Nanobody variants against ribosomal protein uS9c

This site on the small ribosomal subunit protein uS9c from Euglenales posed a problem of mixed chemistry. Exposed hydrophobic side chains lay among lysines, an arginine and glutamates, so a binder had to cover the nonpolar surface while leaving the nearby charges paired or in contact with water.

Target sequence: MENVVKTKKETVGRRKSAIARINITTGNGEILINGKEFQSYMNNNPKYEILKSPLYLLGKEKDYNFNIKSMGGGLVGQSEAIKLGISRALCYIITDEEKRKLKEKGFLTRNSQCKERRKYGLKKARKASQFSKR

Starting nanobody (VHH) sequence: EVQLVESGGGLVQPGGSLTLSCAASGFTVSSYHMAWYRQAPGKKRELVAAIITEGVPLYMDSVKGRFTISRDNAKNSVYLQMNSLRAEDTAVYYCARLDTYSYDVLSWGQGTLVTVSS

Predicted structure:
């Protein structure tokens, strides 16, 4: 019994200094970020389609609309925050099997390439390498 | 030194299929988002498909359902299976390595020509 159209609960994605607040509704795949259409917000750069990867994993790219309030960081950091926030928003409406798929692919965990967050001089976990761990 | 070498392009009839290969050296393909771009004559280079570090493929609407991107970590290679080809798919196809944070293209291959013509 999925009553997704009634949920107004915000979910939050956070990466570094960027914060994204996501509201999900039933729809046709439209994504608004700070009042702008997705491609307009991303300066029409198609590389940011990567943000939609949780939707592609589940085959749900046209099932929902997202209203996103994004702040902090630059466009890159906001993109990471949005991706996490979308993944968390989907978890309120998808099956447990689909949640497991997101979890196994790492979409529900904070990206700790900074190792998190390396909030200090080691911001890029061994700056020259980006494939250590996860 | 980072290199991306594409192969598999050629002349094919509409409705046909091709598999493009991108052999990478100088880096590990699973550590980066990898993508295929294409450039038709007189047009800007455009994203076609990508496979992100998490292993999830994504596709532009114009190729969805017809193209499949995949990655073979043991061979350090990325592939693009192209089915149901159309004349509009005619282009030079480029393999690209993307920065996992900025999604900027860090490296391009030399390109392989795909011509779809009856």
């Amino acid at each position: 019994m999925e009553n997704v159209v009634k949920t107004k609960k915000e979910t939050v994605g956070r990466r570094k200094s960027a914060i994204a607040r996501i509201n999900i509704t039933t729809g046709n795949g439209e994504i608004l970020i700070n009042g702008k259409e997705f491609q307009s917000y991303m300066n029409n750069n198609p590389k940011y389609e990567i943000l939609k990867s949780p939707l592609y994993l589940l085959g749900k790219e046209k099932d929902y609309n997202f209203n996103i309030k994004s702040m902090g960081g630059g466009l890159v950091g906001q993109s990471e925050a949005i991706k996490l926030g979308i993944s968390r928003a989907l978890c309120y409406i998808i099956t447990d099997e689909e949640k497991r798929k997101l979890k196994e692919k790492g979409f529900l965990t904070r990206n700790s390439q900074c190792k998190e967050r390396r909030k200090y001089g080691l911001k890029k976990a061994r700056k020259a390498s980006q494939f250590s761990k996860r | 030194e980072v290199q991306l070498v594409e192969s598999g392009g050629g002349l094919v009839q509409p409705g046909g299929s091709l598999t493009l290969s991108c052999a990478a050296s100088g880096f590990t393909v699973s550590s980066y988002h990898m993508a295929w771009y294409r450039q038709a004559p007189g047009k800007k280079r455009e994203l076609v498909a990508a496979i992100i570090t998490e292993g999830v493929p994504l596709y532009m609407d114009s190729v969805k359902g017809r193209f499949t991107i995949s990655r073979d970590n043991a061979k350090n290679s990325v592939y693009l299976q192209m089915n149901s080809l159309r004349a509009e798919d005619t282009a030079v196809y480029y393999c690209a390595r993307l920065d996992t944070y900025s999604y900027d293209v860090l490296s391009w291959g030399q390109g392989t020509l795909v011509t779809v013509s009856s």

All structures here were computed, and every outcome reflects a predicted interface score rather than a measured affinity. Residues are numbered sequentially along each chain, not by an antibody scheme.

In the starting model, the binder's CDR2 lay across target I50, S53, Y56, L57 and F107, while CDR3 met the region around target K47 and V76. CDR1 reached target I50, and framework residue L47 rested on target P46. Each variant was made from the running best, initially the starting design, and compared with it.

1. S102W replaced a CDR3 serine that made a backbone hydrogen bond with target K47 and lay against target V76. The variant scored below the starting design. It could not be placed confidently on the target, so its contacts offered no explanation, though an indole may have needed more room than this part of the loop allowed.

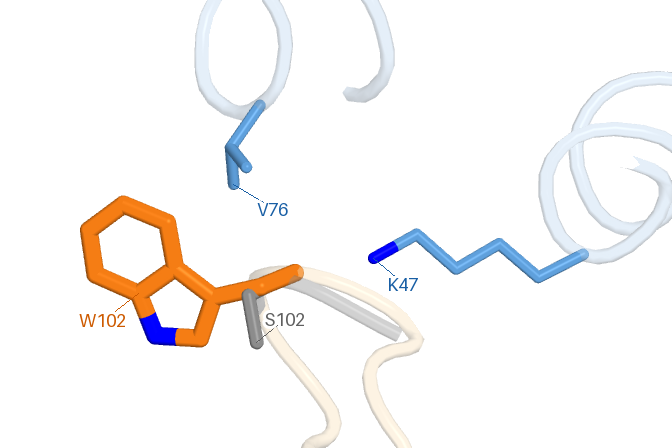
S102W laid onto the earlier design's pose, with the old side chain gray, the new one orange and target K47 and V76 blue. Here and below, any dashes link polar atoms that lie close in one sampled model; the description keeps to bonds found in a majority of the models.

2. L58A shortened a CDR2 leucine that contacted target E49, I50 and Y56. The substitution was predicted to be deleterious, and leucine stayed. No reliable binding geometry emerged, but a lone methyl group probably could not cover the helical surface that leucine had reached.

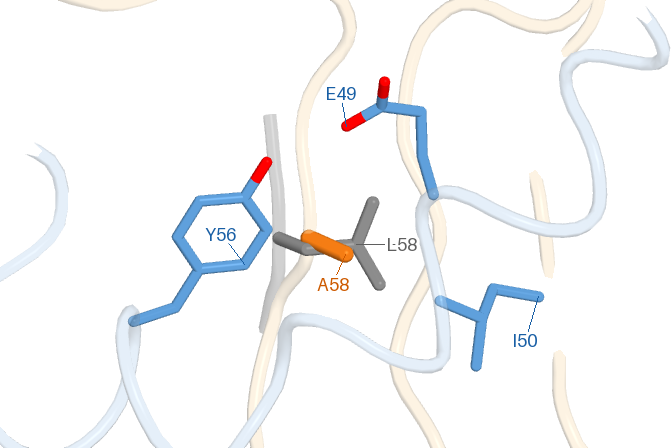
L58A beside target E49, I50 and Y56.

3. Y101R exchanged a CDR3 tyrosine resting on target V76 for a long, flexible cation. The variant scored far above the starting design and became the running best. R101 lay close to target R15 and K16, a meeting of like charges that did not explain the gain. One possibility was that arginine benefited from the acidic target residue E80 in the same neighbourhood.

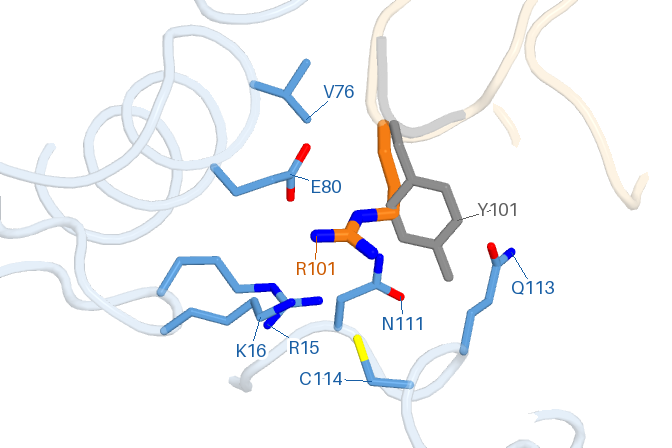
Y101R among target residues including R15, K16, V76 and E80.

4. R101W put a large aromatic ring system in place of the binder arginine near target R15 and K16. Predicted affinity was far lower, and arginine was kept. The modelled arrangement was uncertain, but the result suggested that any relief from charge repulsion was worth less than what arginine had supplied.

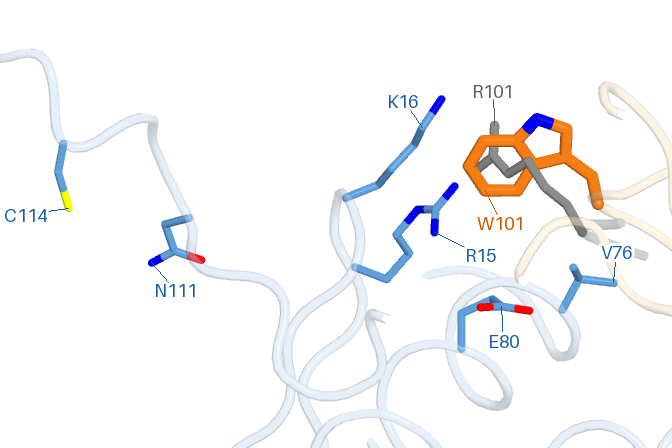
R101W with nearby target residues, including R15, K16, V76 and E80.

5. R101F replaced the same arginine, beside target R15 and K16, with a phenyl side chain. This variant was far inferior to the running best by the score. F101 only grazed target R15, V76 and E80. With tyrosine, tryptophan and phenylalanine all well behind arginine, the position appeared to prefer a flexible, charged side chain to an aromatic one.

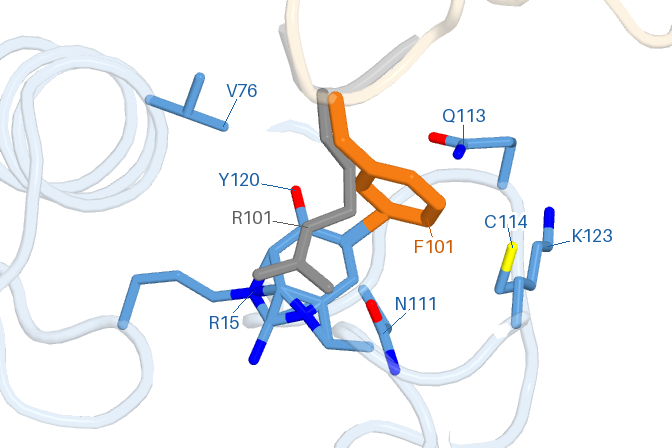
R101F with target residues including R15, V76, N111 and Q113.

6. H33V substituted a small branched residue for the CDR1 histidine that lay against target I50. It was predicted to destabilize the complex and was not carried forward. V33 kept only marginal contact with I50, suggesting that valine, although more hydrophobic, was too short to take the place of the ring.

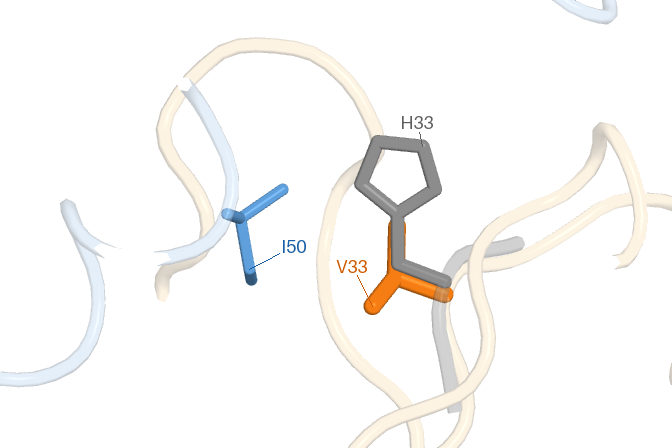
H33V next to target I50.

7. S102N introduced an amide at the CDR3 serine, which in the running best made a backbone hydrogen bond with target K47. The variant scored far below the running best. N102 retained that bond and added contact with target V76, so the contacts did not account for the loss. The larger side chain may have strained the loop or been costly to remove from water.

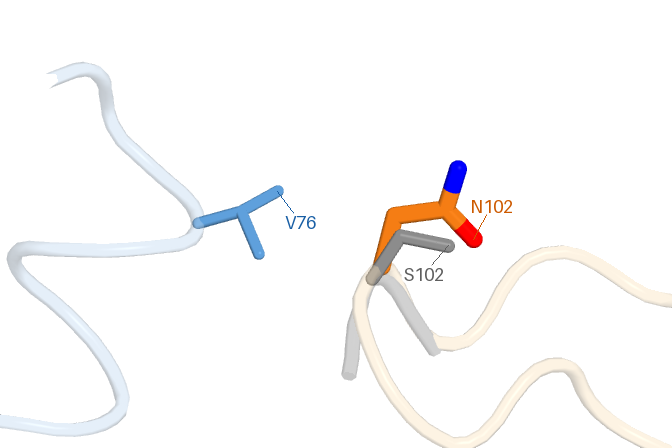
S102N alongside target V76.

8. D104Y replaced the CDR3 aspartate that formed a salt bridge with target K47. The substitution was predicted to be strongly deleterious. Y104 merely brushed target N45, and the nanobody shifted. Its framework residues Y37 and R45 gained hydrogen bonds involving backbone atoms with target N44, against which Y37 also packed. Meanwhile, binder E54 and S102 lost their backbone hydrogen bonds with target K105 and K47, respectively, and binder V56 left target Y56. The salt bridge therefore seemed to help set the orientation of the whole binder.

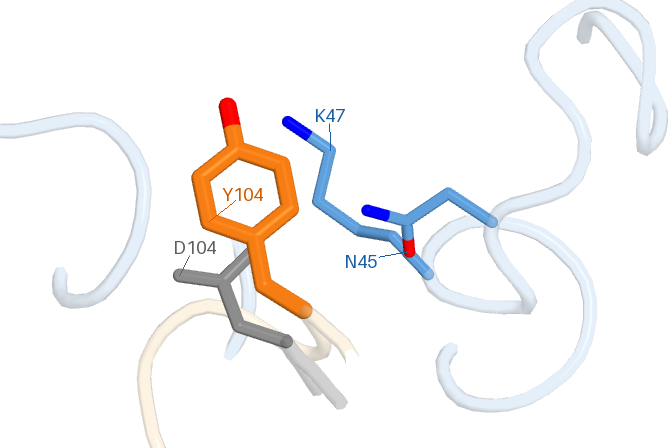
D104Y with target N45 and K47.

9. S102E placed a long acidic side chain at the binder serine that shared a backbone hydrogen bond with target K47. Predicted affinity was much lower than for the running best, and no dependable pose was found. Although the target carried positive charges nearby, any attraction was perhaps outweighed by the cost of fitting glutamate into a space suited to serine.

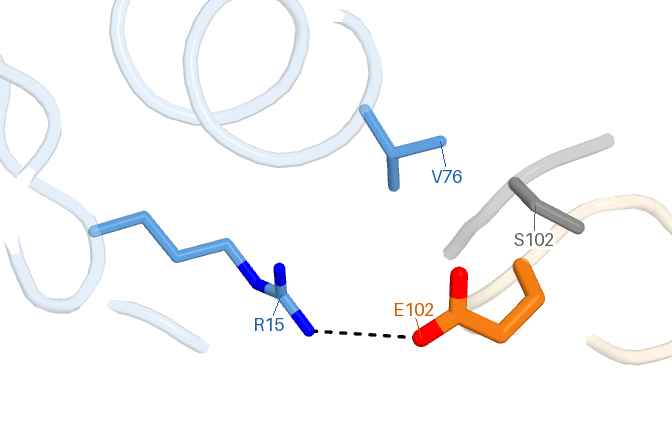
S102E near target R15 and V76.

10. S102D put the shorter acid, aspartate, at the same binder position, the site of the backbone hydrogen bond with target K47. The variant was far inferior by the score, and its placement was unresolved. Aromatic, amide and acidic replacements had all trailed serine, which pointed to their greater size as a likely common cause.

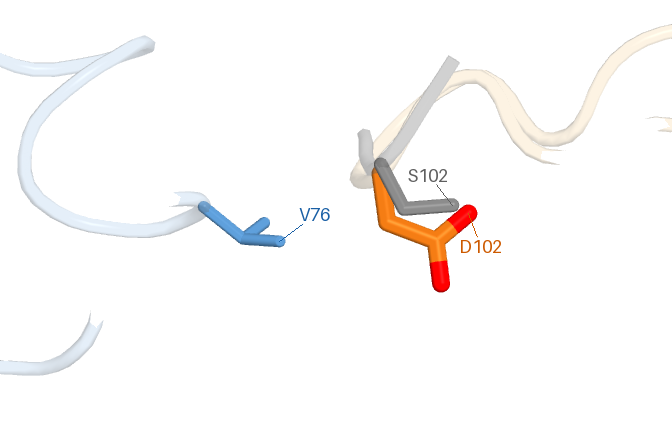
S102D beside target V76.

11. H33M exchanged the CDR1 histidine on target I50 for a flexible thioether. It was predicted to destabilize the complex greatly, and the model was too uncertain to assign new contacts. Since methionine had ample length, reach alone could not explain the results at this position. Histidine's flat shape or polarity may have supplied something that both methionine and valine lacked.

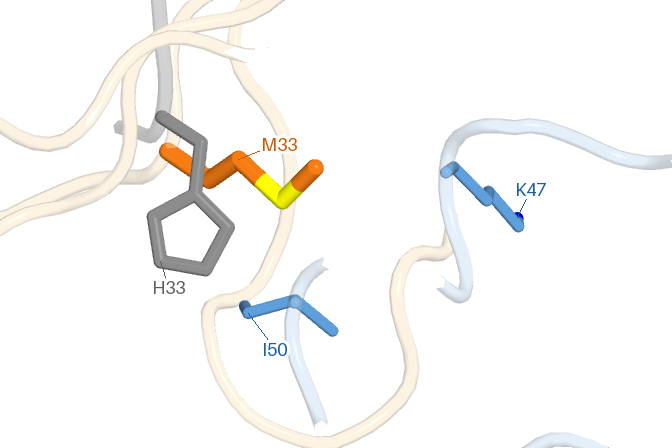
H33M with target K47 and I50.

12. E54R reversed the charge of a CDR2 glutamate that formed a salt bridge with target K83, made a backbone hydrogen bond with target K105, and lay against both K105 and target F107. The variant scored far below the running best. It yielded no trustworthy pose, but arginine would presumably have broken the ion pair and brought a positive charge close to the target's lysines.

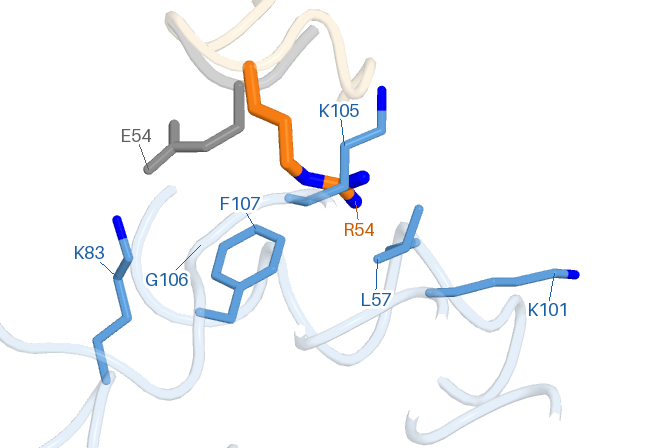
E54R laid onto the earlier design's pose, with target residues including K83, K105 and F107.

13. I52L moved the branch point of a CDR2 side chain that touched target I50 and F107. Predicted affinity was far lower, and isoleucine remained. The binding mode was poorly defined, leaving no contacts to interpret. Because the two isomers have similar size and hydrophobicity, the loss suggested a requirement for a particular shape.

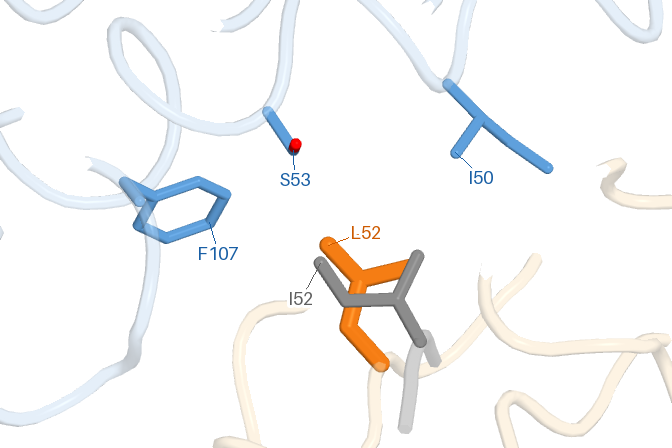
I52L facing target I50, S53 and F107.

14. L58I made the opposite isomer exchange at the CDR2 leucine that contacted target E49, I50 and Y56. The variant was superior by the score and became the running best, with Y101R retained. I58 still touched E49 and Y56 but met target S53 in place of I50. Branching nearer the backbone may have fitted this face of the helix better while preserving the bulk that alanine had lacked.

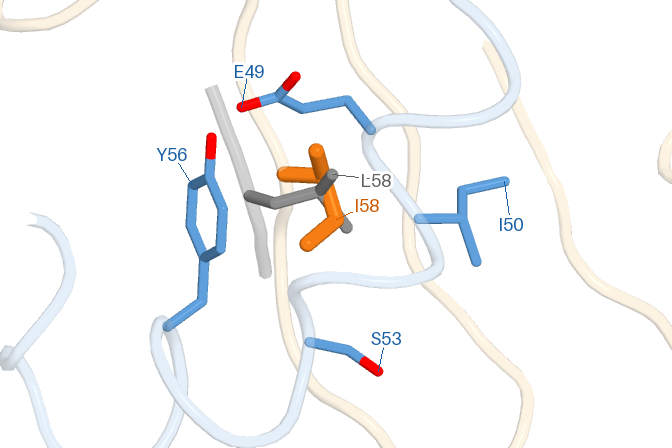
L58I with target E49, I50, S53 and Y56.

15. L98F enlarged a CDR3 leucine that had only glancing contact with target I50. The substitution was predicted to be strongly deleterious and was not kept. F98 pressed against target K47 and I50, and binder I58 gained contact with I50. Binder Y103 acquired a hydrogen bond with target E80 and a backbone hydrogen bond with K47, while binder S102 lost its own to K47. The ring may have pushed CDR3 into a less favorable arrangement, at a cost the added contacts did not repay.

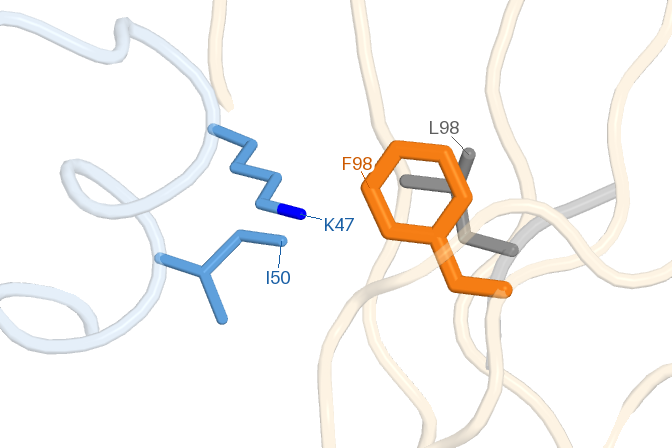
L98F beside target K47 and I50.

16. I52K introduced a positive charge at the CDR2 isoleucine resting on target I50 and F107. The variant scored far below the running best and had no well-defined position on the target. Like leucine, lysine lacked isoleucine's branch near the backbone, and burying its charge against a nonpolar patch would probably have added a further penalty.

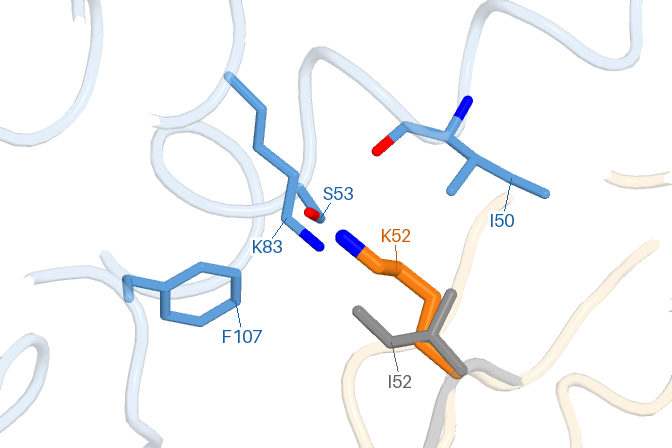
I52K laid onto the earlier design's pose, with target I50, S53, K83 and F107.

The best design overall was Y101R+L58I, which scored far above the starting design. Its interface was predicted with moderate confidence.

Final sequence: EVQLVESGGGLVQPGGSLTLSCAASGFTVSSYHMAWYRQAPGKKRELVAAIITEGVPIYMDSVKGRFTISRDNAKNSVYLQMNSLRAEDTAVYYCARLDTRSYDVLSWGQGTLVTVSS

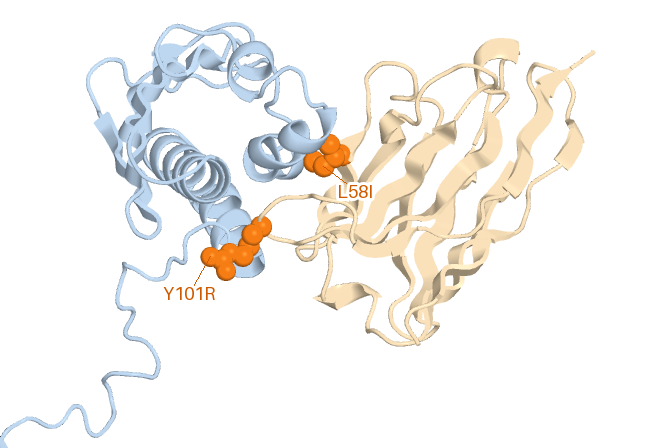
The final complex, with the target pale blue, the binder pale orange and the side chains changed by Y101R+L58I as orange spheres.

In the final model, binder R101 packed against target V76 and E80 and formed a salt bridge with E80, while remaining near target R15 and K16. That pairing offered a plausible reason for arginine's advantage, although it had not appeared when the substitution was first made. Binder Y103 lay across target K47, Y48, I50 and L51, and framework residues L47 and M60 touched target P46 and E49, respectively. None of these three binder positions was varied, so their preferences remained untested.

Overall, the predictions favored a closely fitted nonpolar centre with complementary charges around it. At the centre, this meant the binder's H33 ring on target I50, isoleucine at binder position 52 against target I50 and F107, and isoleucine at binder position 58 along target E49, S53 and Y56. Around it, they favored acidic binder residues at 54 and 104 for target K83 and K47, arginine at binder position 101 near target E80, and a small serine at binder position 102 with its backbone hydrogen bond to K47. On the binder, they disfavored aromatic rings at 98, 101 and 104, larger side chains at 102, positive charge at 52 or 54, and truncation at 58. Hydrophobicity alone did not suffice at 33 or 52, and side-chain shape and charge pairing appeared to be better guides to predicted affinity than added contact.